Scientist: The target is a GNAT family N-acetyltransferase from Bacteroidota: METIKPLNNISFSSIFSAFNKAFEDYEMQLNKNELHTMLRRRGFVPELSFGAFENKKLIAFTFNGIGFYNNIKTAYDTGTGTLKEYRGQGLATKIFKHSIPFLKKANVTQYLLEVLQHNPKAVSVYKNLGFEVSREFNYFSKL

The starting minibinder is: VEEYEPVASGYRVVATLDEFERMLDEFEANGDAEEVDDALRKFPPDPNYREEPDPNPPQFPGAQ

Computed backbone of the complex, before any changes:
Amino acid sequence: METIKPLNNISFSSIFSAFNKAFEDYEMQLNKNELHTMLRRRGFVPELSFGAFENKKLIAFTFNGIGFYNNIKTAYDTGTGTLKEYRGQGLATKIFKHSIPFLKKANVTQYLLEVLQHNPKAVSVYKNLGFEVSREFNYFSKL
Amino acid sequence: VEEYEPVASGYRVVATLDEFERMLDEFEANGDAEEVDDALRKFPPDPNYREEPDPNPPQFPGAQ
């Protein structure tokens, strides 16, 4: 039904549209410029980022940045989302699995992400996926 | 002077790709993958938020 493929031939407007829809009910939202800035700051590589498509509609995605952590070539998950009507099908897991051979071909050996502590289910799921906590930190916003 | 207030705390988590791949396979084999799409939705609160200083930040050569 769905097809998983890299994001390098997908317009940024289409990426933002899917992002905006996937997070419309989230506690935080980013506008298009803010999303662009966030992705660039975190090393976004569209050729190594992946999405699930149904009839050319981007319905789920993982944005990967490429860099180094502790001198190890590392992929950074700078965003993961699934449109609400498509949740419950395991698309996030399928996208992660699809991406790993490509990341290995790019000499990546480590995967890194940051998740908010107030979402304890997400932290538990990543720990069950073999992740270990490397840092605990606070975010601050302008009053 | 602008004031800031704490809004959230977070975890940085890390895995080897080999371990992540192995655990993803187990997730699907056990039927766990379908329930996590919502739980895994995330993005960092950039760019309008500040983290506390990071003594060991990840490096993104060529980031713009």

All structures and binding outcomes here are computed, not measured.

Should T16S+E34A be considered a downgrade from the starting design?

Colleague: No, essentially a lateral move in the predictions. Binder position 16 only grazes the target either way, and A34 loses target G88 but still touches Q89. The starting design stays.

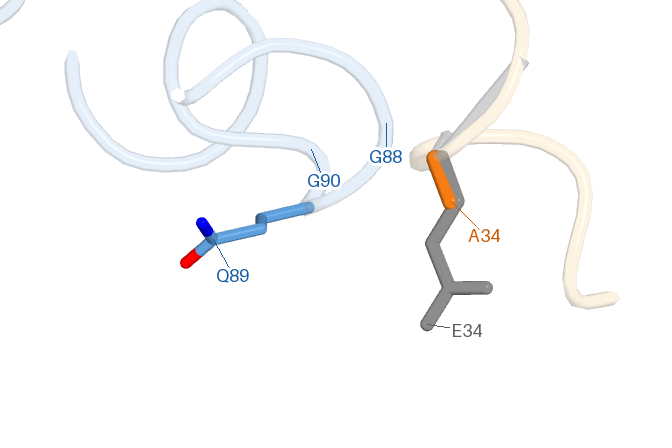
E34A near target G88, Q89 and G90, with the old side chain gray, the new one orange and target residues blue. Throughout, dashed lines are the polar contacts of just the one model drawn; the text counts only contacts that most of the models share.

Scientist: Is predicted binding increased, decreased or unchanged with V14I+P44K?

Colleague: About unchanged, so neither edit stays. On the binder's strand, I14 trades target L112 for Y69 and E132. Loop residue K44 gains a salt bridge to target E114, but nearby target R42 may repel it.

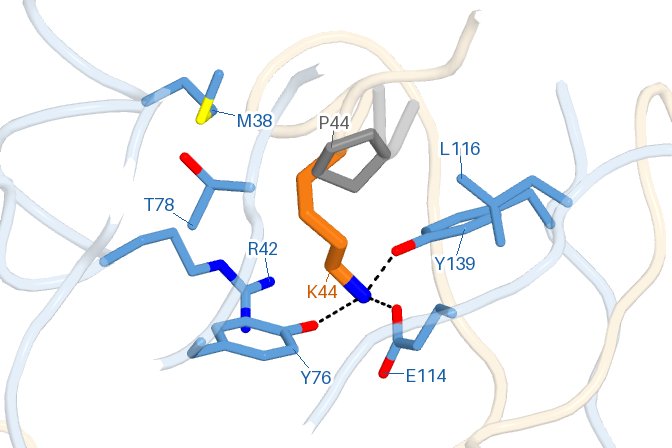
P44K with target R42, Y76, E114 and Y139.

Scientist: Is K42T+E52D an upgrade?

Colleague: Yes, a predicted upgrade, and it becomes the best design so far. In the binder's long loop, T42 gives up a salt bridge to target D77 and hydrogen-bonds to the E114 backbone. D52 keeps its bonds to target N138 and exchanges F137 for F140. Either edit could be responsible.

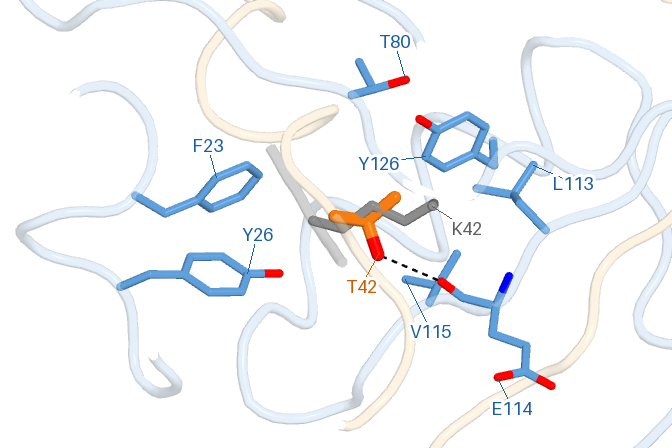
K42T with target T80, E114 and Y126.

Scientist: Is L17W+A63Y likely to harm binding?

Colleague: Yes, likely harmful by prediction. In the binder's first helix, W17 touches more of the target but loses leucine's backbone hydrogen bond to target T109, perhaps because the bulky ring shifts the chain. Y63 makes almost no contact.

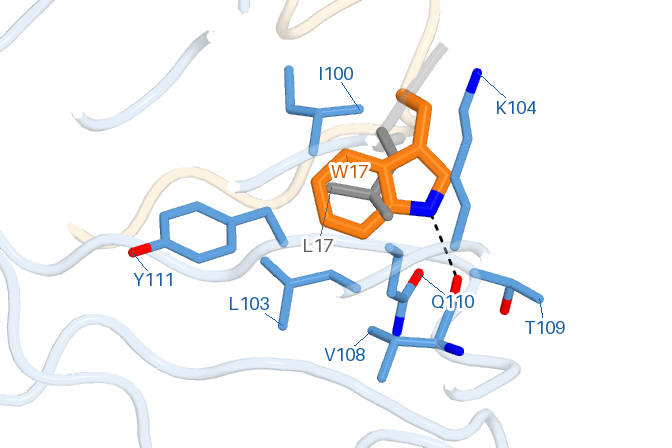
L17W with target I100, L103, V108 and T109.

Scientist: Would T42K+Q64W count as a downgrade?

Colleague: Yes, a predicted downgrade. K42 recovers target D77 but loses the bond to the E114 backbone, while the binder's terminal W64 reaches target F12, L39 and F44. Both variants exchanging residue 42 point toward threonine, though neither isolates it.

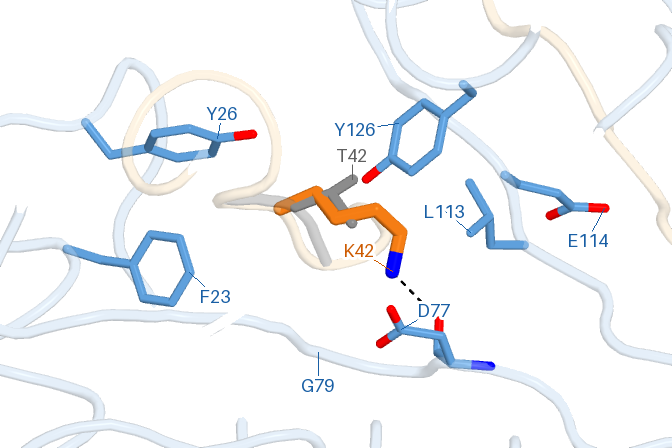
T42K with target D77, L113 and E114.

Scientist: How would you classify the effect of A8G+G10A+N30A on binding?

Colleague: Predicted binding increases, making this the best design so far. On the binder's strand, G8 keeps its backbone bond to target Y139, and A10 adds a methyl group against target L116 and F137. Binder position 30 has no lasting contact either way. The methyl may fill a gap, but the edits can't be separated.

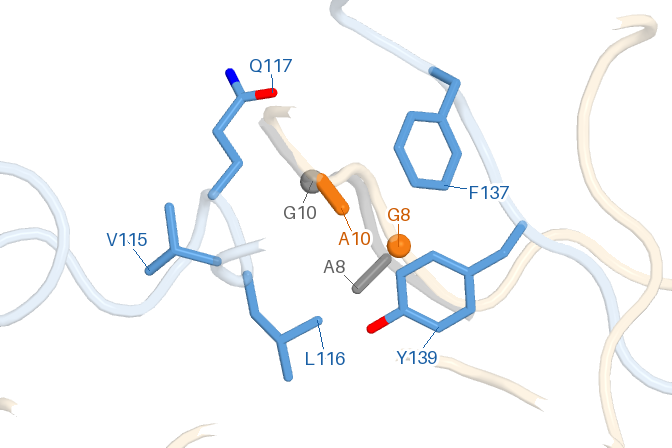
G10A and A8G with target L116, F137 and Y139.

Scientist: Is E3K+A33V+F43H an upgrade?

Colleague: No, a modelled downgrade. Binder K3 keeps the old contacts, but V33 loses target T93. H43 loses target M38 and puts a polar ring among F19, F23 and L30, which probably suit phenylalanine better.

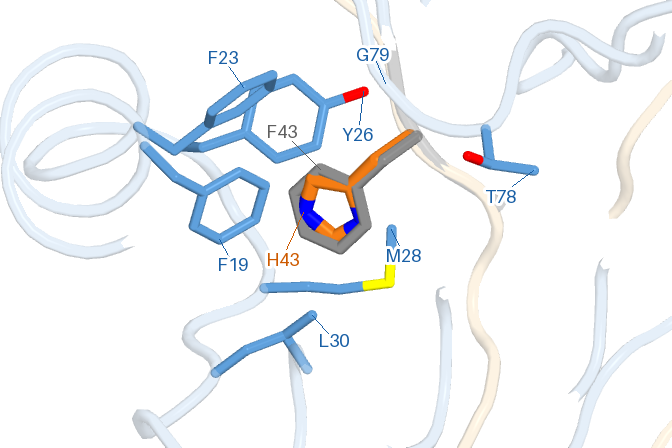
F43H with target F19, F23, Y26, M28 and L30.

Scientist: Is F20Q likely to be harmful?

Colleague: Yes, it is predicted to be very harmful. From the binder's first helix, F20 nestles among target F96, Y111, L129 and F131. Glutamine hydrogen-bonds to the L129 backbone but loses side-chain contact with Y111 and L129. One polar bond apparently cannot replace a ring in this greasy site.

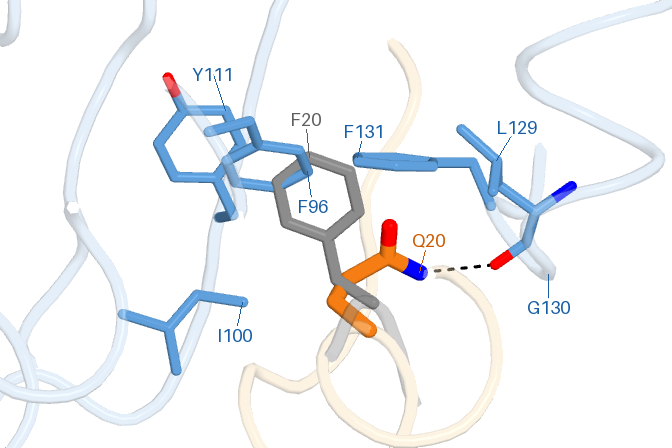
F20Q with target F96, Y111, L129 and F131.

Scientist: Should we consider Y11E+P44M a downgrade?

Colleague: Yes, the predictions make it one. Binder E11 gains a salt bridge to target K127, but loses tyrosine's contact with V123 and sits near the negative E136. Binder M44 newly reaches target Y76 and E114. Replacing the ring with a charge may be the cost.

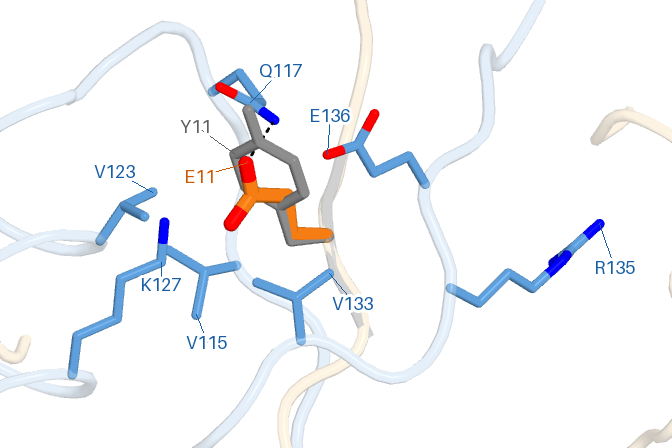
Y11E with target V123, K127 and E136.

Scientist: Does N48P raise binding, lower it or leave it unchanged?

Colleague: Predicted binding is about unchanged, so N48 stays. Proline still touches target E34 without asparagine's hydrogen bond, suggesting that this loop bond matters little.

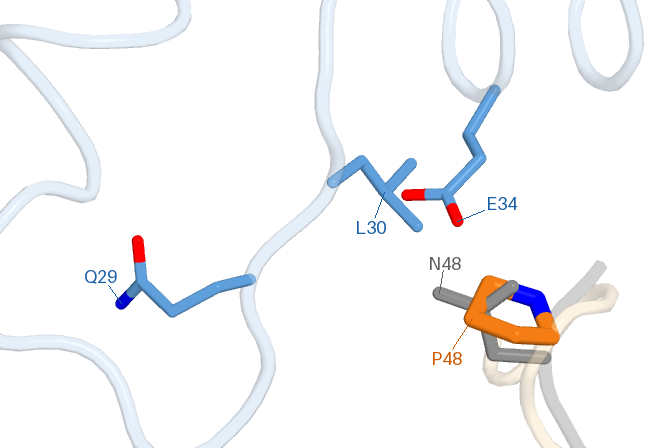
N48P with target Q29, L30 and E34.

Scientist: Is A15M+F27H+E51D an upgrade?

Colleague: No, a large predicted downgrade. Binder M15 gains no new partners. H27 loses target V125 and N128, weakening the helix's cover of that surface, and the shorter D51 loses its salt bridge to target R42. The blame can't be assigned to one edit.

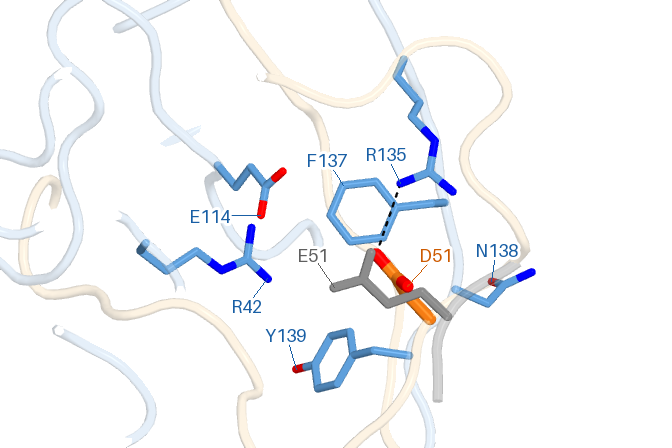
E51D with target R42, E114 and R135.

Scientist: Is E51R likely to hurt binding?

Colleague: No, it is predicted to help, and gives the best design so far. Binder E51 pairs with target R42 and R135 but lies near the negative E114. Arginine gives up those pairs and forms a salt bridge with E114. Satisfying that acid seems to outweigh sitting near R42.

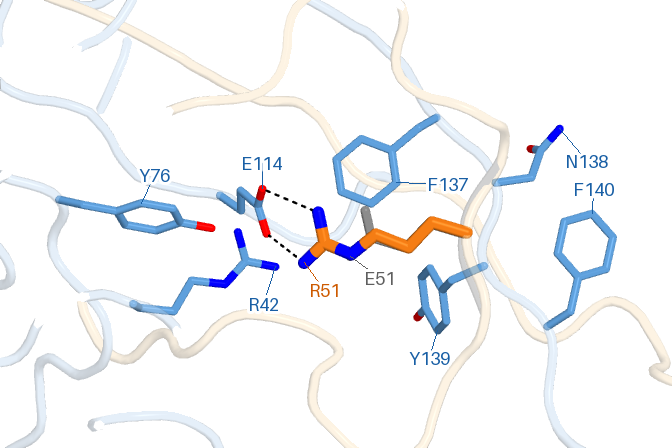
E51R with target R42, E114 and F137.

Scientist: Would E28Q be a downgrade?

Colleague: No, a lateral move as modelled, and E28 stays. The binder's helix still touches target T93 and K97, with a hydrogen bond replacing the salt bridge to K97. The charge seems dispensable.

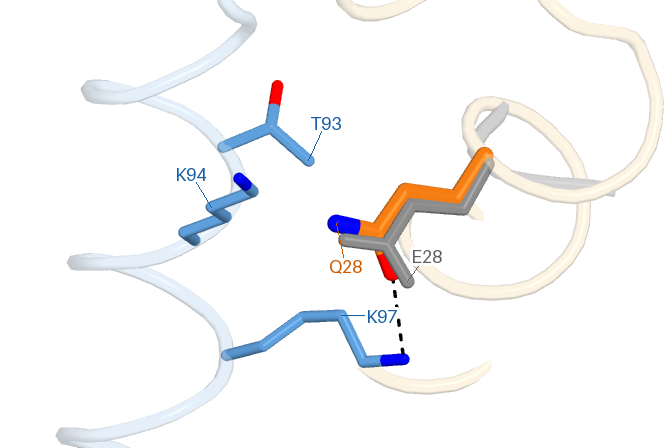
E28Q with target T93 and K97.

Scientist: How do you classify the effect of F60W?

Colleague: Expected binding is essentially unchanged, so F60 stays. In the binder's tail, either ring rests against target R42, I66, G67 and Y76. The larger one finds no new partner and loses G43.

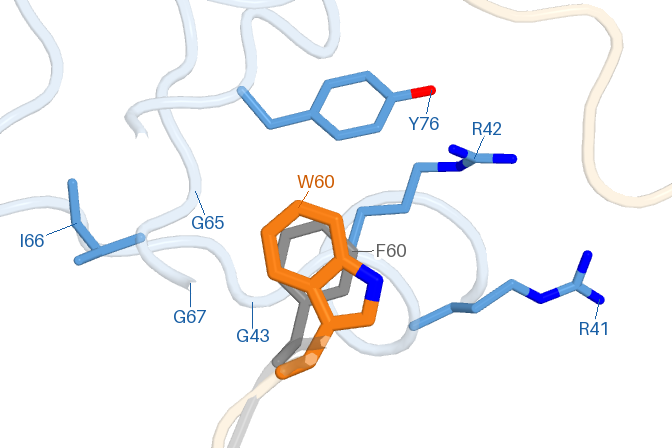
F60W with target R42, I66, G67 and Y76.

Scientist: Is F43E+P45V+R51E an upgrade?

Colleague: No, a large computed downgrade. Binder E43 brings charge into a hydrophobic pocket and loses target F19, M28, L30 and M38. V45 loses target L116, and E51 turns attraction to target E114 into likely repulsion. Only the preference at 51 has support from a single edit.

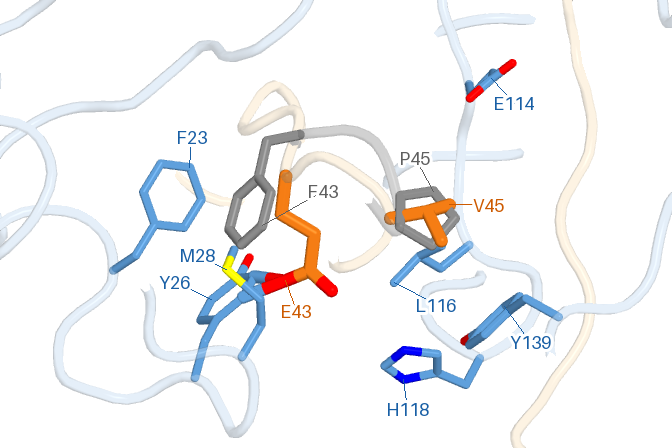
F43E and P45V with target F23, Y26, L116 and Y139.

Scientist: Is L24M+E28G+Y49H likely to be harmful?

Colleague: Yes, predicted binding falls. Binder M24 trades target T93 and L129 for I100, G28 loses T93 and K97, and H49 loses M28 and Y139. Any of these could contribute, and glycine may also loosen the binder's helix.

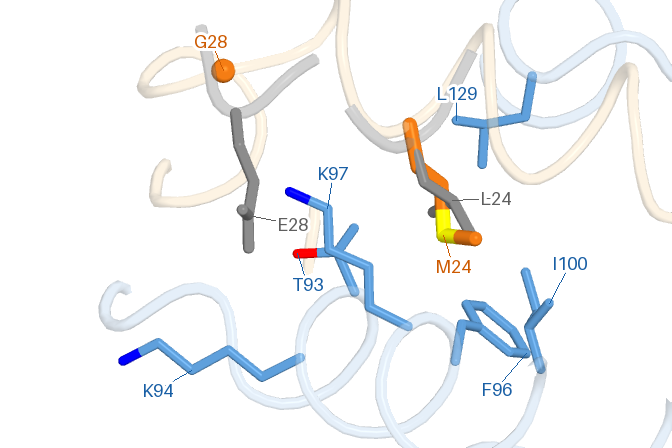
L24M and E28G with target T93, F96, K97 and L129.

Scientist: Should G8I be considered a downgrade?

Colleague: Yes, a predicted downgrade. Isoleucine reaches target M28 and keeps the backbone bond to Y139, but binder neighbours V7 and A10 lose contact with Y139, and A10 with F137. The branched side chain probably crowds the strand.

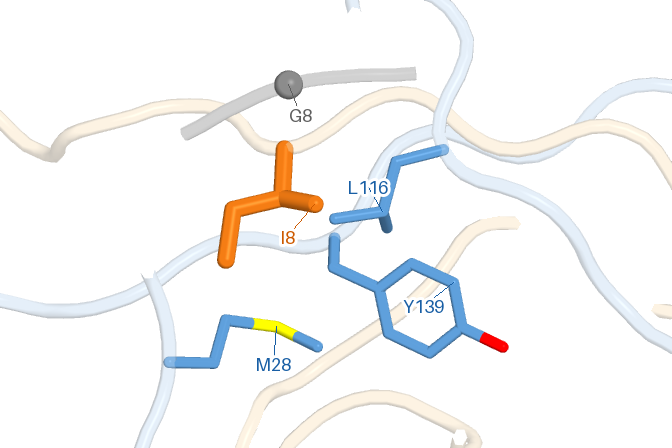
G8I with target M28, L116 and Y139.

Scientist: Is binding increased, decreased or unchanged with E2D+F20N?

Colleague: Decreased, in the predictions. Binder D2 keeps the salt bridge to target K142, while N20 loses side-chain contact with target I100, Y111 and L129. Given F20Q, the missing ring is the likelier cause.

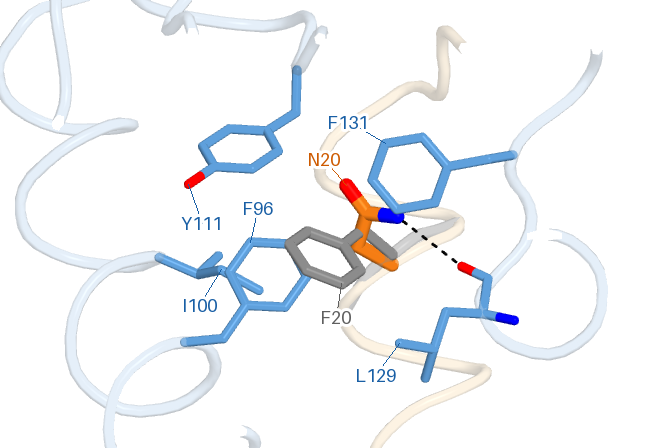
F20N with target F96, I100, Y111, L129 and F131.

Scientist: Which design is best overall?

Colleague: The one carrying A8G+G10A+N30A+K42T+E51R+E52D, predicted to bind far better than the start, with a confidently modelled interface: VEEYEPVGSAYRVVATLDEFERMLDEFEAAGDAEEVDDALRTFPPDPNYRRDPDPNPPQFPGAQ

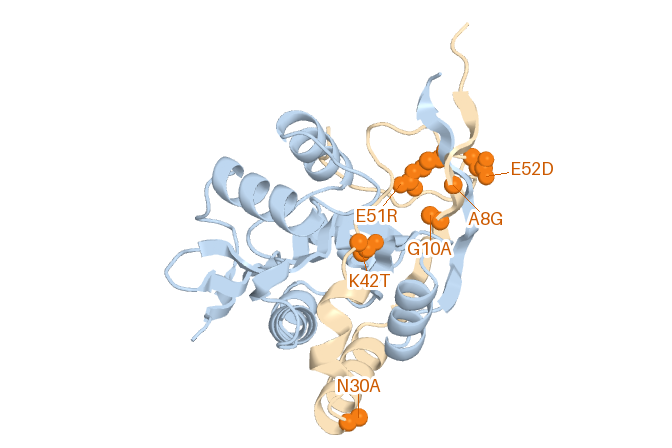
The final complex, with the target pale blue, the binder pale orange and side chains that differ from the start as orange spheres.

Scientist: What does this target want from a binder?

Colleague: The predictions favor a strand whose backbone pairs with target Y111 to Q117 and E132 to S141, with little bulk at binder position 8. Alongside it, a helix should supply hydrophobic side chains, above all F20 against target F96, Y111, L129 and F131. In the loop, they favor a positive side chain at binder position 51, facing target E114.

Combined edits suggest, less firmly, keeping binder A10 and T42 small, Y11, F27 and F43 aromatic, and leucine at 17 and 24. Binder positions 28, 48 and 60 tolerate some change. Avoid polar replacements in the hydrophobic pockets and branching at 8, and don't assume that a larger side chain or another salt bridge improves predicted binding.